Reading the interface of a minibinder, mutation by mutation

The target is a bacterial oxidized purine nucleoside triphosphate hydrolase.

Target sequence: MFILDEVKREVLLIRKKRGLGAGKINGPGGKIDPGETSLQCAIRETQEELGVTALDPVHHGELWFQFVDGLRMHVDVYVATAHEGEPVETDEAVPLWTPLHALPFDEMWADDIHWLERMLVEREKFLGRFVFDDDKMLTHEVKWG

Starting minibinder: RRYAPVSVSFKPSSPKRKRSGGGNVRFSFSAEDLEWFREAGWTEETVEDQLREQAKDDPVARAFFQGLIDAYRAAQ

This is the structural model for those sequences.
Amino acid sequence: MFILDEVKREVLLIRKKRGLGAGKINGPGGKIDPGETSLQCAIRETQEELGVTALDPVHHGELWFQFVDGLRMHVDVYVATAHEGEPVETDEAVPLWTPLHALPFDEMWADDIHWLERMLVEREKFLGRFVFDDDKMLTHEVKWG
Amino acid sequence: RRYAPVSVSFKPSSPKRKRSGGGNVRFSFSAEDLEWFREAGWTEETVEDQLREQAKDDPVARAFFQGLIDAYRAAQ
């Protein structure tokens, strides 16, 4: 889930405190719970990690990850331009309002530079496929539209 | 974001044997793995392009995609 402040031209990111990718900067999110849609998951995880409720999120894309150790992820990406509540630090995340033209890719997973800025700025739908060995991106492929 | 909003790797029934190691890693894939790769759009043709374009000079990446190509061919 990516929450935009269109007036300030910022996106609400997190610094992850725990789990896979701890210390990196990400968007909020997590695993789908039983009986939950991906949209419901996106809203819930944003509430849990940041204390905010995204309003009217829109589906913007998909990410397919394969790690060489066998881990695999299929990720639905949502964008919202409005939210309720003020971001707070939680046990899982530190909130970071981040300028759209200064995204900290060197502190993010290596795939993000291939899709994140264009998706947020131009609101283009996308499909991304990535193979990782631990933190190292081995291949990337992004299809737009 | 890896655990970002969505259907994440809730795949406890898709364990794959991974051979770790530097010079001689090899990968094998089950029919269930191939189904997931096809759903993601990693078909035999797409994987051949990735091997040629991005993976050829990295031993782990080369082994991964070659193993996937071999698995597709064996499944025919």
């Amino acid at each position: 889930m990516f929450i935009l402040d269109e007036v300030k031209r910022e996106v609400l990111l997190i610094r992850k405190k725990r789990g896979l990718g701890a210390g990196k900067i990400n968007g909020p999110g997590g695993k789908i719970d039983p009986g939950e849609t991906s949209l419901q998951c996106a809203i819930r995880e944003t509430q849990e990690e940041l204390g905010v409720t995204a309003l009217d999120p829109v589906h913007h894309g998909e990410l397919w990850f394969q790690f060489v150790d066998g881990l695999r992820m299929h990720v639905d990406v949502y964008v919202a331009t409005a939210h309720e509540g003020e971001p707070v630090e939680t046990d899982e995340a530190v909130p970071l309002w981040t300028p759209l033209h200064a995204l900290p890719f060197d502190e993010m997973w290596a795939d993000d530079i291939h899709w994140l800025e264009r998706m947020l700025v131009e609101r283009e739908k996308f499909l991304g496929r990535f193979v990782f060995d631990d933190d190292k991106m081995l291949t990337h492929e992004v299809k737009w539209g | 974001r890896r655990y970002a909003p969505v259907s994440v790797s809730f795949k406890p029934s898709s364990p794959k044997r991974k051979r770790s190691g530097g010079g001689n890693v090899r990968f094998s894939f089950s029919a269930e793995d191939l189904e997931w790769f096809r759903e993601a759009g990693w078909t035999e043709e797409t994987v051949e392009d990735q091997l040629r374009e991005q993976a050829k000079d990295d031993p782990v990446a080369r082994a991964f995609f070659q193993g996937l190509i071999d698995a597709y061919r064996a499944a025919q």

All structures and effects described here come from computation, not experiment.

Step 1 tries p.Arg1Asn and p.Val6Ile on the template, meaning the best design so far. Binder Arg1 grazes target Phe2 and Val75, while Val6 rests against target Asp76. Would these mutations make the binder better?

Prediction: Probably not; it looks unchanged, so the template stays. Asn1 lies against target Met1, Ile6 makes only glancing contacts, and binder Arg2 leaves target Phe65. These small exchanges may cancel out.

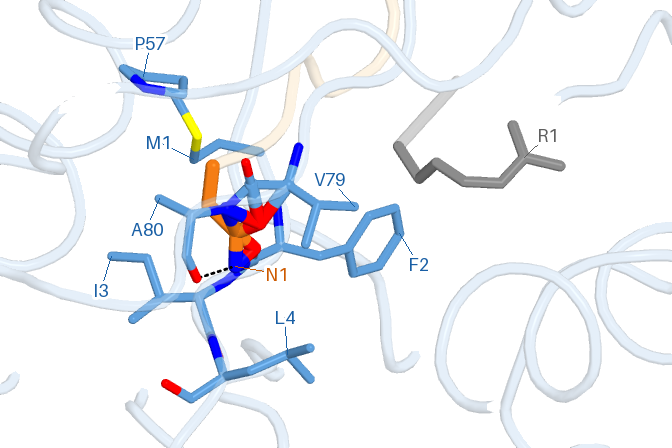
p.Arg1Asn near target Met1 and Phe2, with the old binder overlaid on the new pose (old side chain gray, new orange, target residues blue). These views use one predicted model apiece and draw its polar contacts as dashes; the text counts only contacts that most of the models share.

Step 2 pairs p.Asp33Arg with p.Trp36Tyr in the first helix. Asp33 forms a salt bridge with target Arg72, and Trp36 leans on target Trp64 and Arg72. Which way does affinity move?

Prediction: Sharply downward. No reliable bound structure emerges. Placing arginine opposite arginine plausibly turns attraction into repulsion, though the smaller ring at 36 could also contribute.

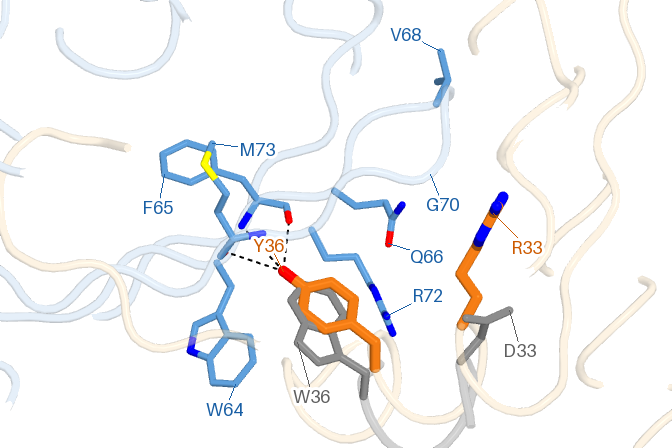
p.Asp33Arg and p.Trp36Tyr with target Trp64, Gln66 and Arg72.

Step 3 changes only that partner of target Arg72, with p.Asp33Met. Does this hurt binding?

Prediction: Yes, badly. The binder cannot be placed with confidence. Since neutral methionine is enough to do this, the salt bridge itself appears important.

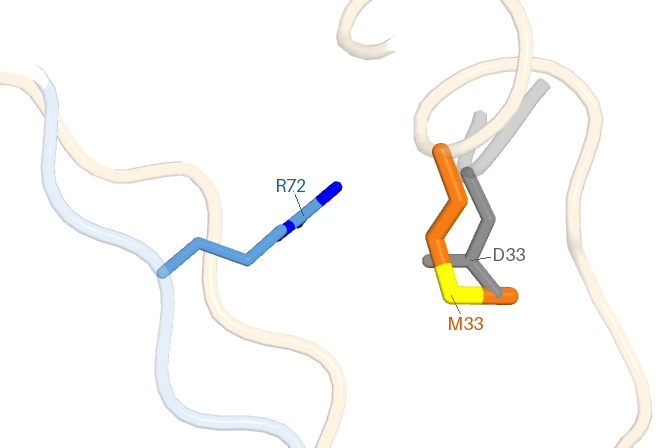
p.Asp33Met opposite target Arg72.

Step 4 makes p.Asp58Val, at a loop aspartate that pairs with target Lys136. What is the net effect on binding?

Prediction: Essentially none. Val58 just reaches target Leu138, while binder Val8 and Phe10 gain contacts with target Met73 and Leu71, respectively. Either these compensate or the lost salt bridge was worth little.

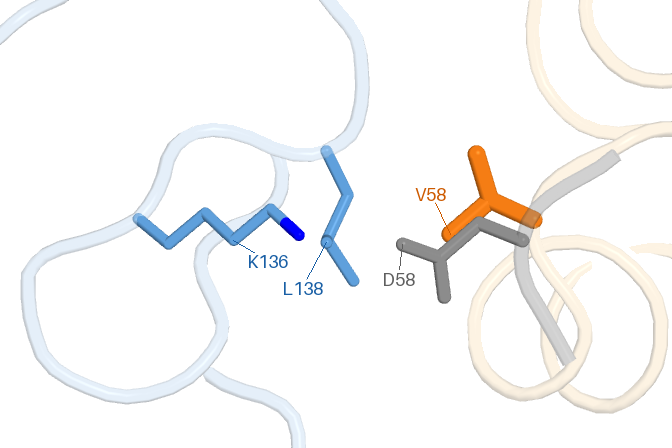
p.Asp58Val beside target Lys136 and Leu138.

Step 5 combines p.Ser9Phe and p.Asp33Glu. Ser9, in the binder's strand, brushes target Leu71 and Arg72, the arginine that Asp33 holds. Would this variant be preferred over the template?

Prediction: No, the template binds better. Glu33 keeps the salt bridge, but Phe9 finds no lasting contact and the binder shifts. The longer acid or the bulky ring may be a poor fit.

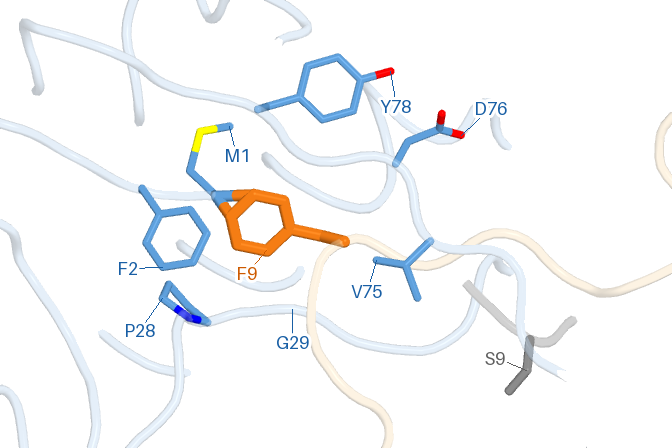
p.Ser9Phe, old binder overlaid on the new pose, with target Phe2, Val75 and Tyr78.

Step 6 brings p.Lys11Tyr and p.Gln50Ala. Strand residue Lys11 skims target Arg72, and Gln50, in the second helix, lightly meets target Thr139, His140 and Glu141. Is the pair likely to strengthen binding?

Prediction: No, it probably weakens it. Tyr11 has no stable partner and Ala50 only grazes target Thr139. Despite some gains elsewhere, binder Arg2 loses target Phe65, Trp109 and its salt bridge to Asp111, so the cost may be indirect.

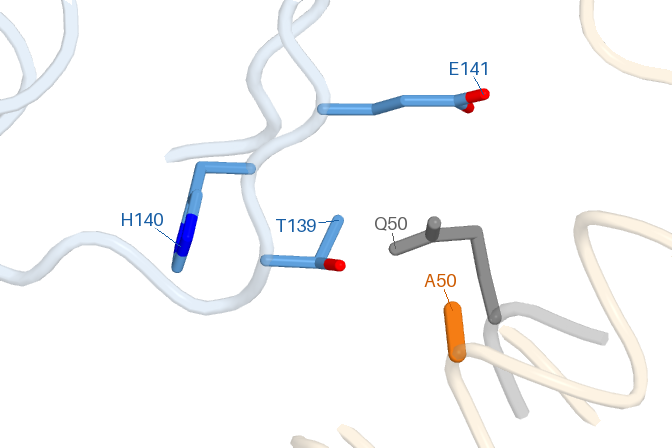
p.Gln50Ala with target Thr139, His140 and Glu141.

Step 7 is p.Pro5Ala, at a strand proline in faint contact with target Gly30, Val75 and Asp76. Would it improve the binder?

Prediction: Probably, yes, and this becomes the template. Ala5 sits against target Ser38 and makes a backbone hydrogen bond with target Asp76. Binder Val8 and Phe10 also pick up target Met73 and Leu71. Proline lacks a backbone NH, so alanine likely lets the strands pair more fully.

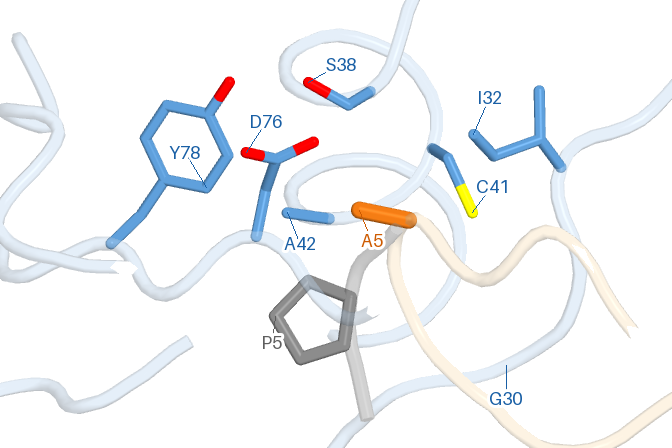
p.Pro5Ala among target Ile32, Ser38 and Asp76.

Step 8 tries p.Lys11Ser and p.Ala40Leu. Lys11 now brushes target Gly70. Ala40, in the first helix, nestles against target Trp64, and its backbone hydrogen-bonds to target Arg129. In which direction does affinity go?

Prediction: Far downward. There is no dependable complex to inspect. Leucine may be too large for alanine's space, although the two mutations are not separated.

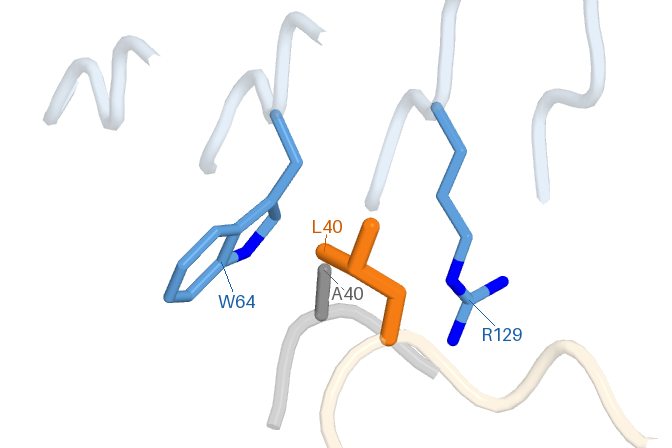
p.Ala40Leu with target Trp64 and Arg129.

Step 9 puts p.Phe64Ile and p.Phe65Asn in the third helix. Binder Phe64 covers target Gln66, Val68 and Val131, and binder Phe65 meets target Val131 and Thr139. Does binding suffer?

Prediction: Yes, severely. No convincing binding mode remains. Removing both rings probably strips too much hydrophobic cover from the patch around target Val131.

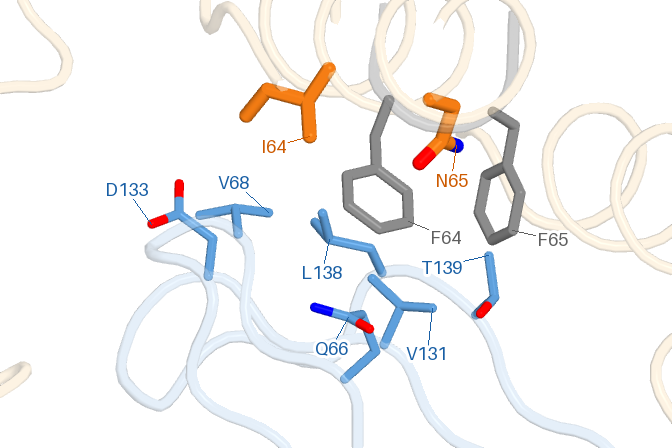
p.Phe64Ile and p.Phe65Asn with target Val68, Val131 and Thr139.

Step 10 makes p.Arg2Glu and p.Ser9Leu. In this template, Arg2 forms salt bridges with target Glu49 and Glu92 but lies near positively charged target Lys16. Ser9 pairs backbone to backbone with target Arg72. What is the net effect?

Prediction: No real change in binding. Glu2 forms a salt bridge with target Lys16, Leu9 only skims target Arg72, and binder Val8 loses target Met73. With both charges nearby, position 2 seems able to swap partners.

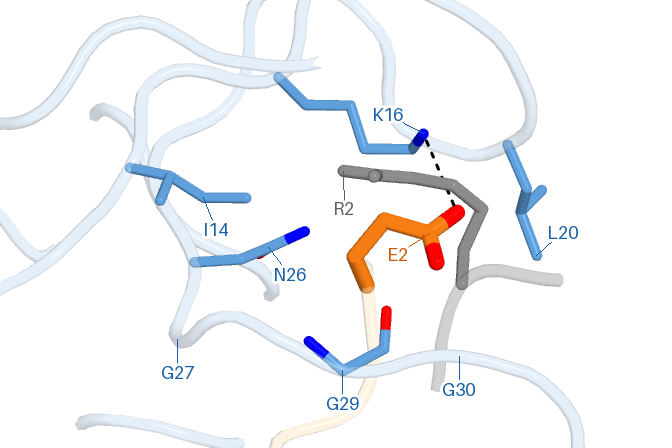
p.Arg2Glu near target Lys16, Leu20 and Asn26, with the old binder overlaid on the new pose.

Step 11 joins p.Lys16Gly and p.Thr46Ser. The binder's Lys16 is a loop residue without a consistent target contact, and Thr46, in the second helix, grazes target Glu141. Would this variant be favored over the template?

Prediction: Yes, it binds better, and both mutations carry forward. Neither position changes its contacts, so they offer little explanation. Binder Gln50 does gain a hydrogen bond to target Glu141, which may help.

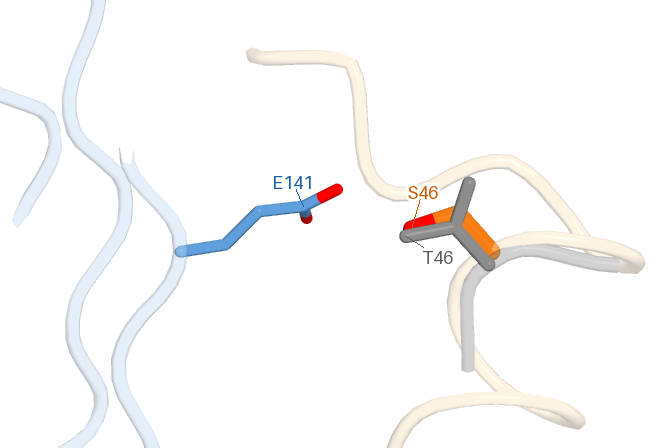
p.Thr46Ser beside target Glu141.

Step 12 tries p.Ser14His and p.Glu39Leu. Loop residue Ser14 lightly touches target Asp69 and Gly70, and Glu39, in the first helix, rests on target Trp64. Is stronger binding likely?

Prediction: No, the pair is probably neutral. His14 brushes target Gly70 and Arg72, and Leu39 still rests on the tryptophan, suggesting that this contact needs no charge.

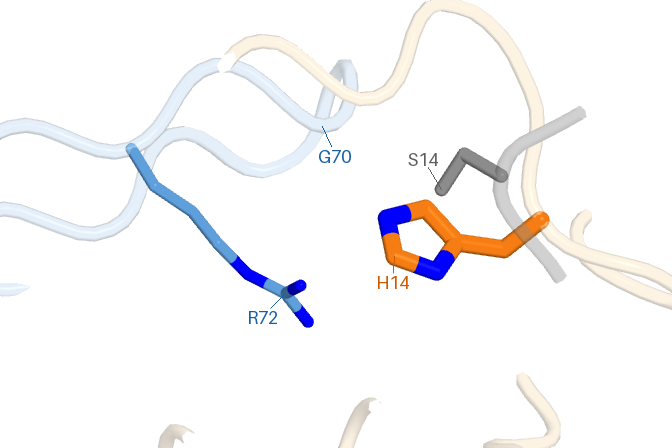
p.Ser14His near target Gly70 and Arg72, with the old binder overlaid on the new pose.

Step 13 combines p.Asp33Gln and p.Gln54Asn. Asp33 pairs with target Arg72. Gln54, in the second helix, lies against target Thr139 and His140 and hydrogen-bonds to the latter's backbone. Would the binder be better for it?

Prediction: Probably not; it looks far worse. Its position on the target becomes uncertain. Glutamine, like methionine earlier, lacks the negative charge at 33, and the shorter amide at 54 may add to the loss.

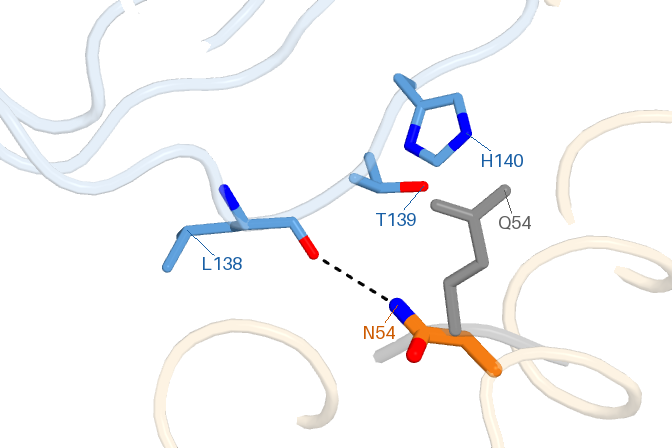
p.Gln54Asn with target Leu138, Thr139 and His140.

Step 14 brings p.Trp36Asp and p.Ala55His. Trp36 contacts target Trp64 and Arg72, while Ala55, in the second helix, just reaches target Thr139. Where does affinity move?

Prediction: Steeply downward. No trustworthy complex results. A small acid probably cannot replace tryptophan's broad surface, though crowding by His55 is also possible.

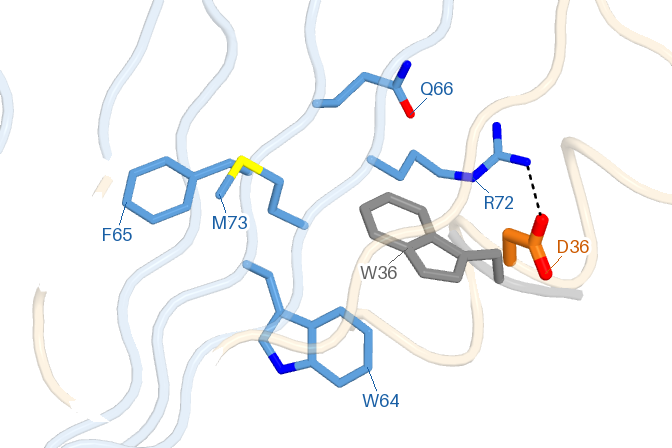
p.Trp36Asp with target Trp64, Gln66 and Arg72.

Step 15 is p.Phe37His, at a ring in the first helix that lies against target Gln66. Does it hurt binding?

Prediction: Yes, it does. His37 hydrogen-bonds to that glutamine, and binder Tyr3 and Ser9 gain contacts. However, binder Trp42, Gln50 and Phe64 lose interactions with target Trp64, Thr139 and Val68, respectively. The new polar bond apparently does not repay the disturbed packing.

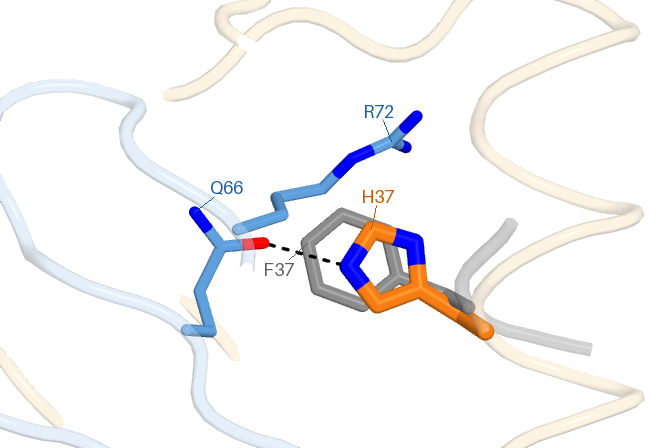
p.Phe37His beside target Gln66 and Arg72.

Step 16 pairs p.Trp36Ser with p.Ala40Ile. Both original residues sit against target Trp64, with Trp36 also meeting target Arg72 and Ala40 bonding to target Arg129. What is the net result?

Prediction: A large loss in binding. The binder has no well-defined placement. This fits the earlier hints that 36 needs a large ring and 40 a small side chain, but neither is tested alone.

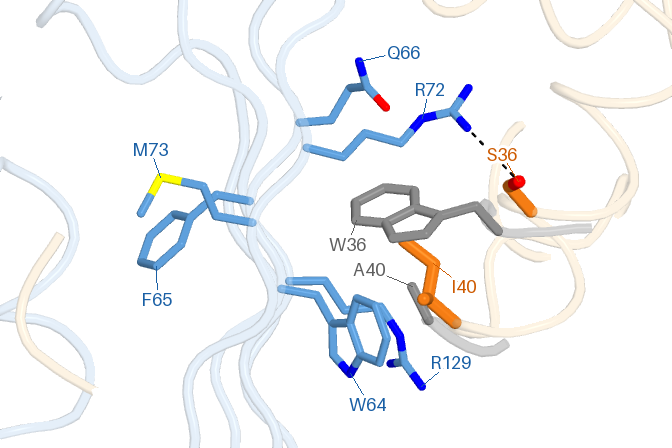
p.Trp36Ser and p.Ala40Ile with target Trp64, Arg72 and Arg129.

Step 17 makes p.Asp49Arg and p.Phe65Thr. Asp49, in the second helix, has no regular target partner, and binder Phe65 leans on target Val131 and Thr139. Would this variant be preferred over the template?

Prediction: Yes, it binds better and becomes the template. Arg49 forms a salt bridge with target Glu141, while Thr65 only grazes target Thr139. Binder Tyr3 gains target Leu63, Phe65 and Val75, although binder Trp42 and Gln50 give up some contact. The new charge pair and tyrosine packing may outweigh the lost ring, but neither mutation can be credited alone.

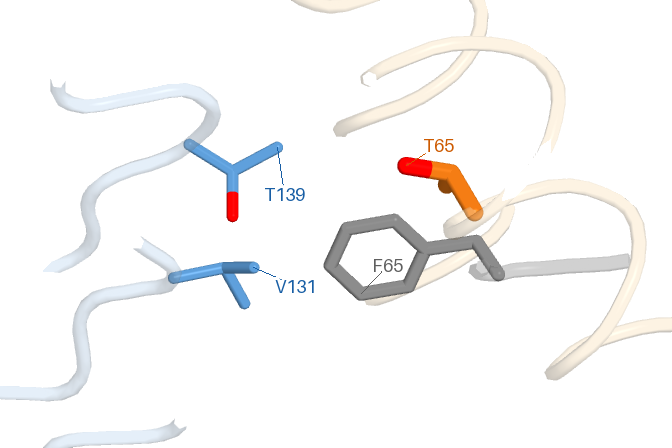
p.Phe65Thr with target Val131 and Thr139.

Step 18 tries p.Val6Ser and p.Gln54Asn. Val6 makes backbone hydrogen bonds with target Gly30 and Ile32 and fits against target Gly30, Met73 and Val75. Gln54 rests on target Thr139 and hydrogen-bonds to target His140. Is this likely to strengthen binding?

Prediction: No, it probably weakens it. Ser6 keeps the backbone bonds and adds a bond to target Gly30, but packs only against Val75. Asn54 merely brushes target Leu138. Lost hydrophobic contact and shorter reach are both plausible causes.

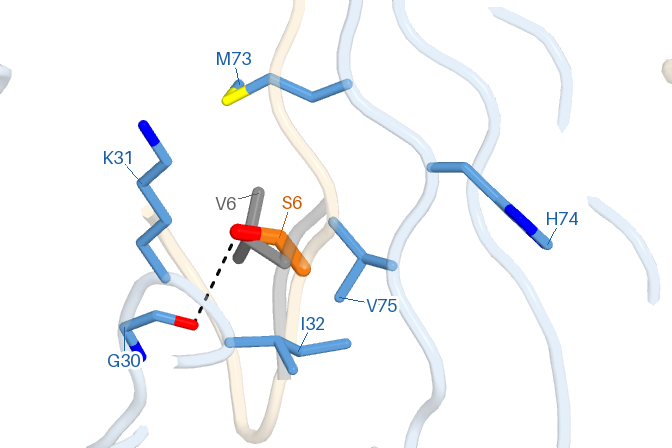
p.Val6Ser among target Gly30, Ile32, Met73 and Val75.

The best design of the series is the template from step 17, predicted to bind far better than the start. It carries p.Pro5Ala, p.Lys16Gly, p.Thr46Ser, p.Asp49Arg and p.Phe65Thr, and its interface is modelled with confidence.

Final sequence: RRYAAVSVSFKPSSPGRKRSGGGNVRFSFSAEDLEWFREAGWTEESVERQLREQAKDDPVARAFTQGLIDAYRAAQ

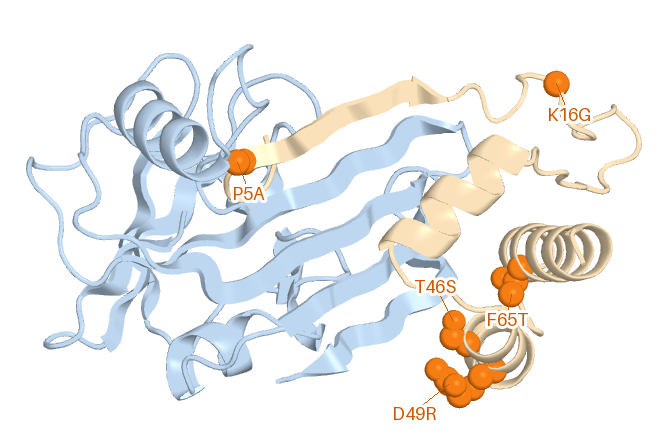
The final complex, with the target pale blue, the binder pale orange and side chains that differ from the start as orange spheres.

The predictions favor a binder whose residues 4 to 11 hydrogen-bond along the target's backbone, at Gly30 and Ile32 and from Gly70 to Asp76. That calls for alanine over proline at 5, and probably a hydrophobic side chain at 6. Just ahead of this stretch, binder Tyr3 lies against target Leu63, Phe65 and Val75.

In the first helix, they favor aspartate at 33 facing target Arg72 and phenylalanine at 37 on target Gln66, both backed by single mutations. Paired mutations suggest keeping tryptophan at 36 and alanine at 40 against target Trp64, glutamine at 54 to reach target His140, and arginine at 49 opposite target Glu141. Binder Phe64, over target Val68 and Val131, looks more important than the ring at 65.

Binder positions 2, 14, 39 and 58 appear more forgiving. The changes to avoid, by these predictions, are removing the negative charge at 33, shrinking 36, enlarging 40, shortening 54, and giving up the rings at 64 and 65 together.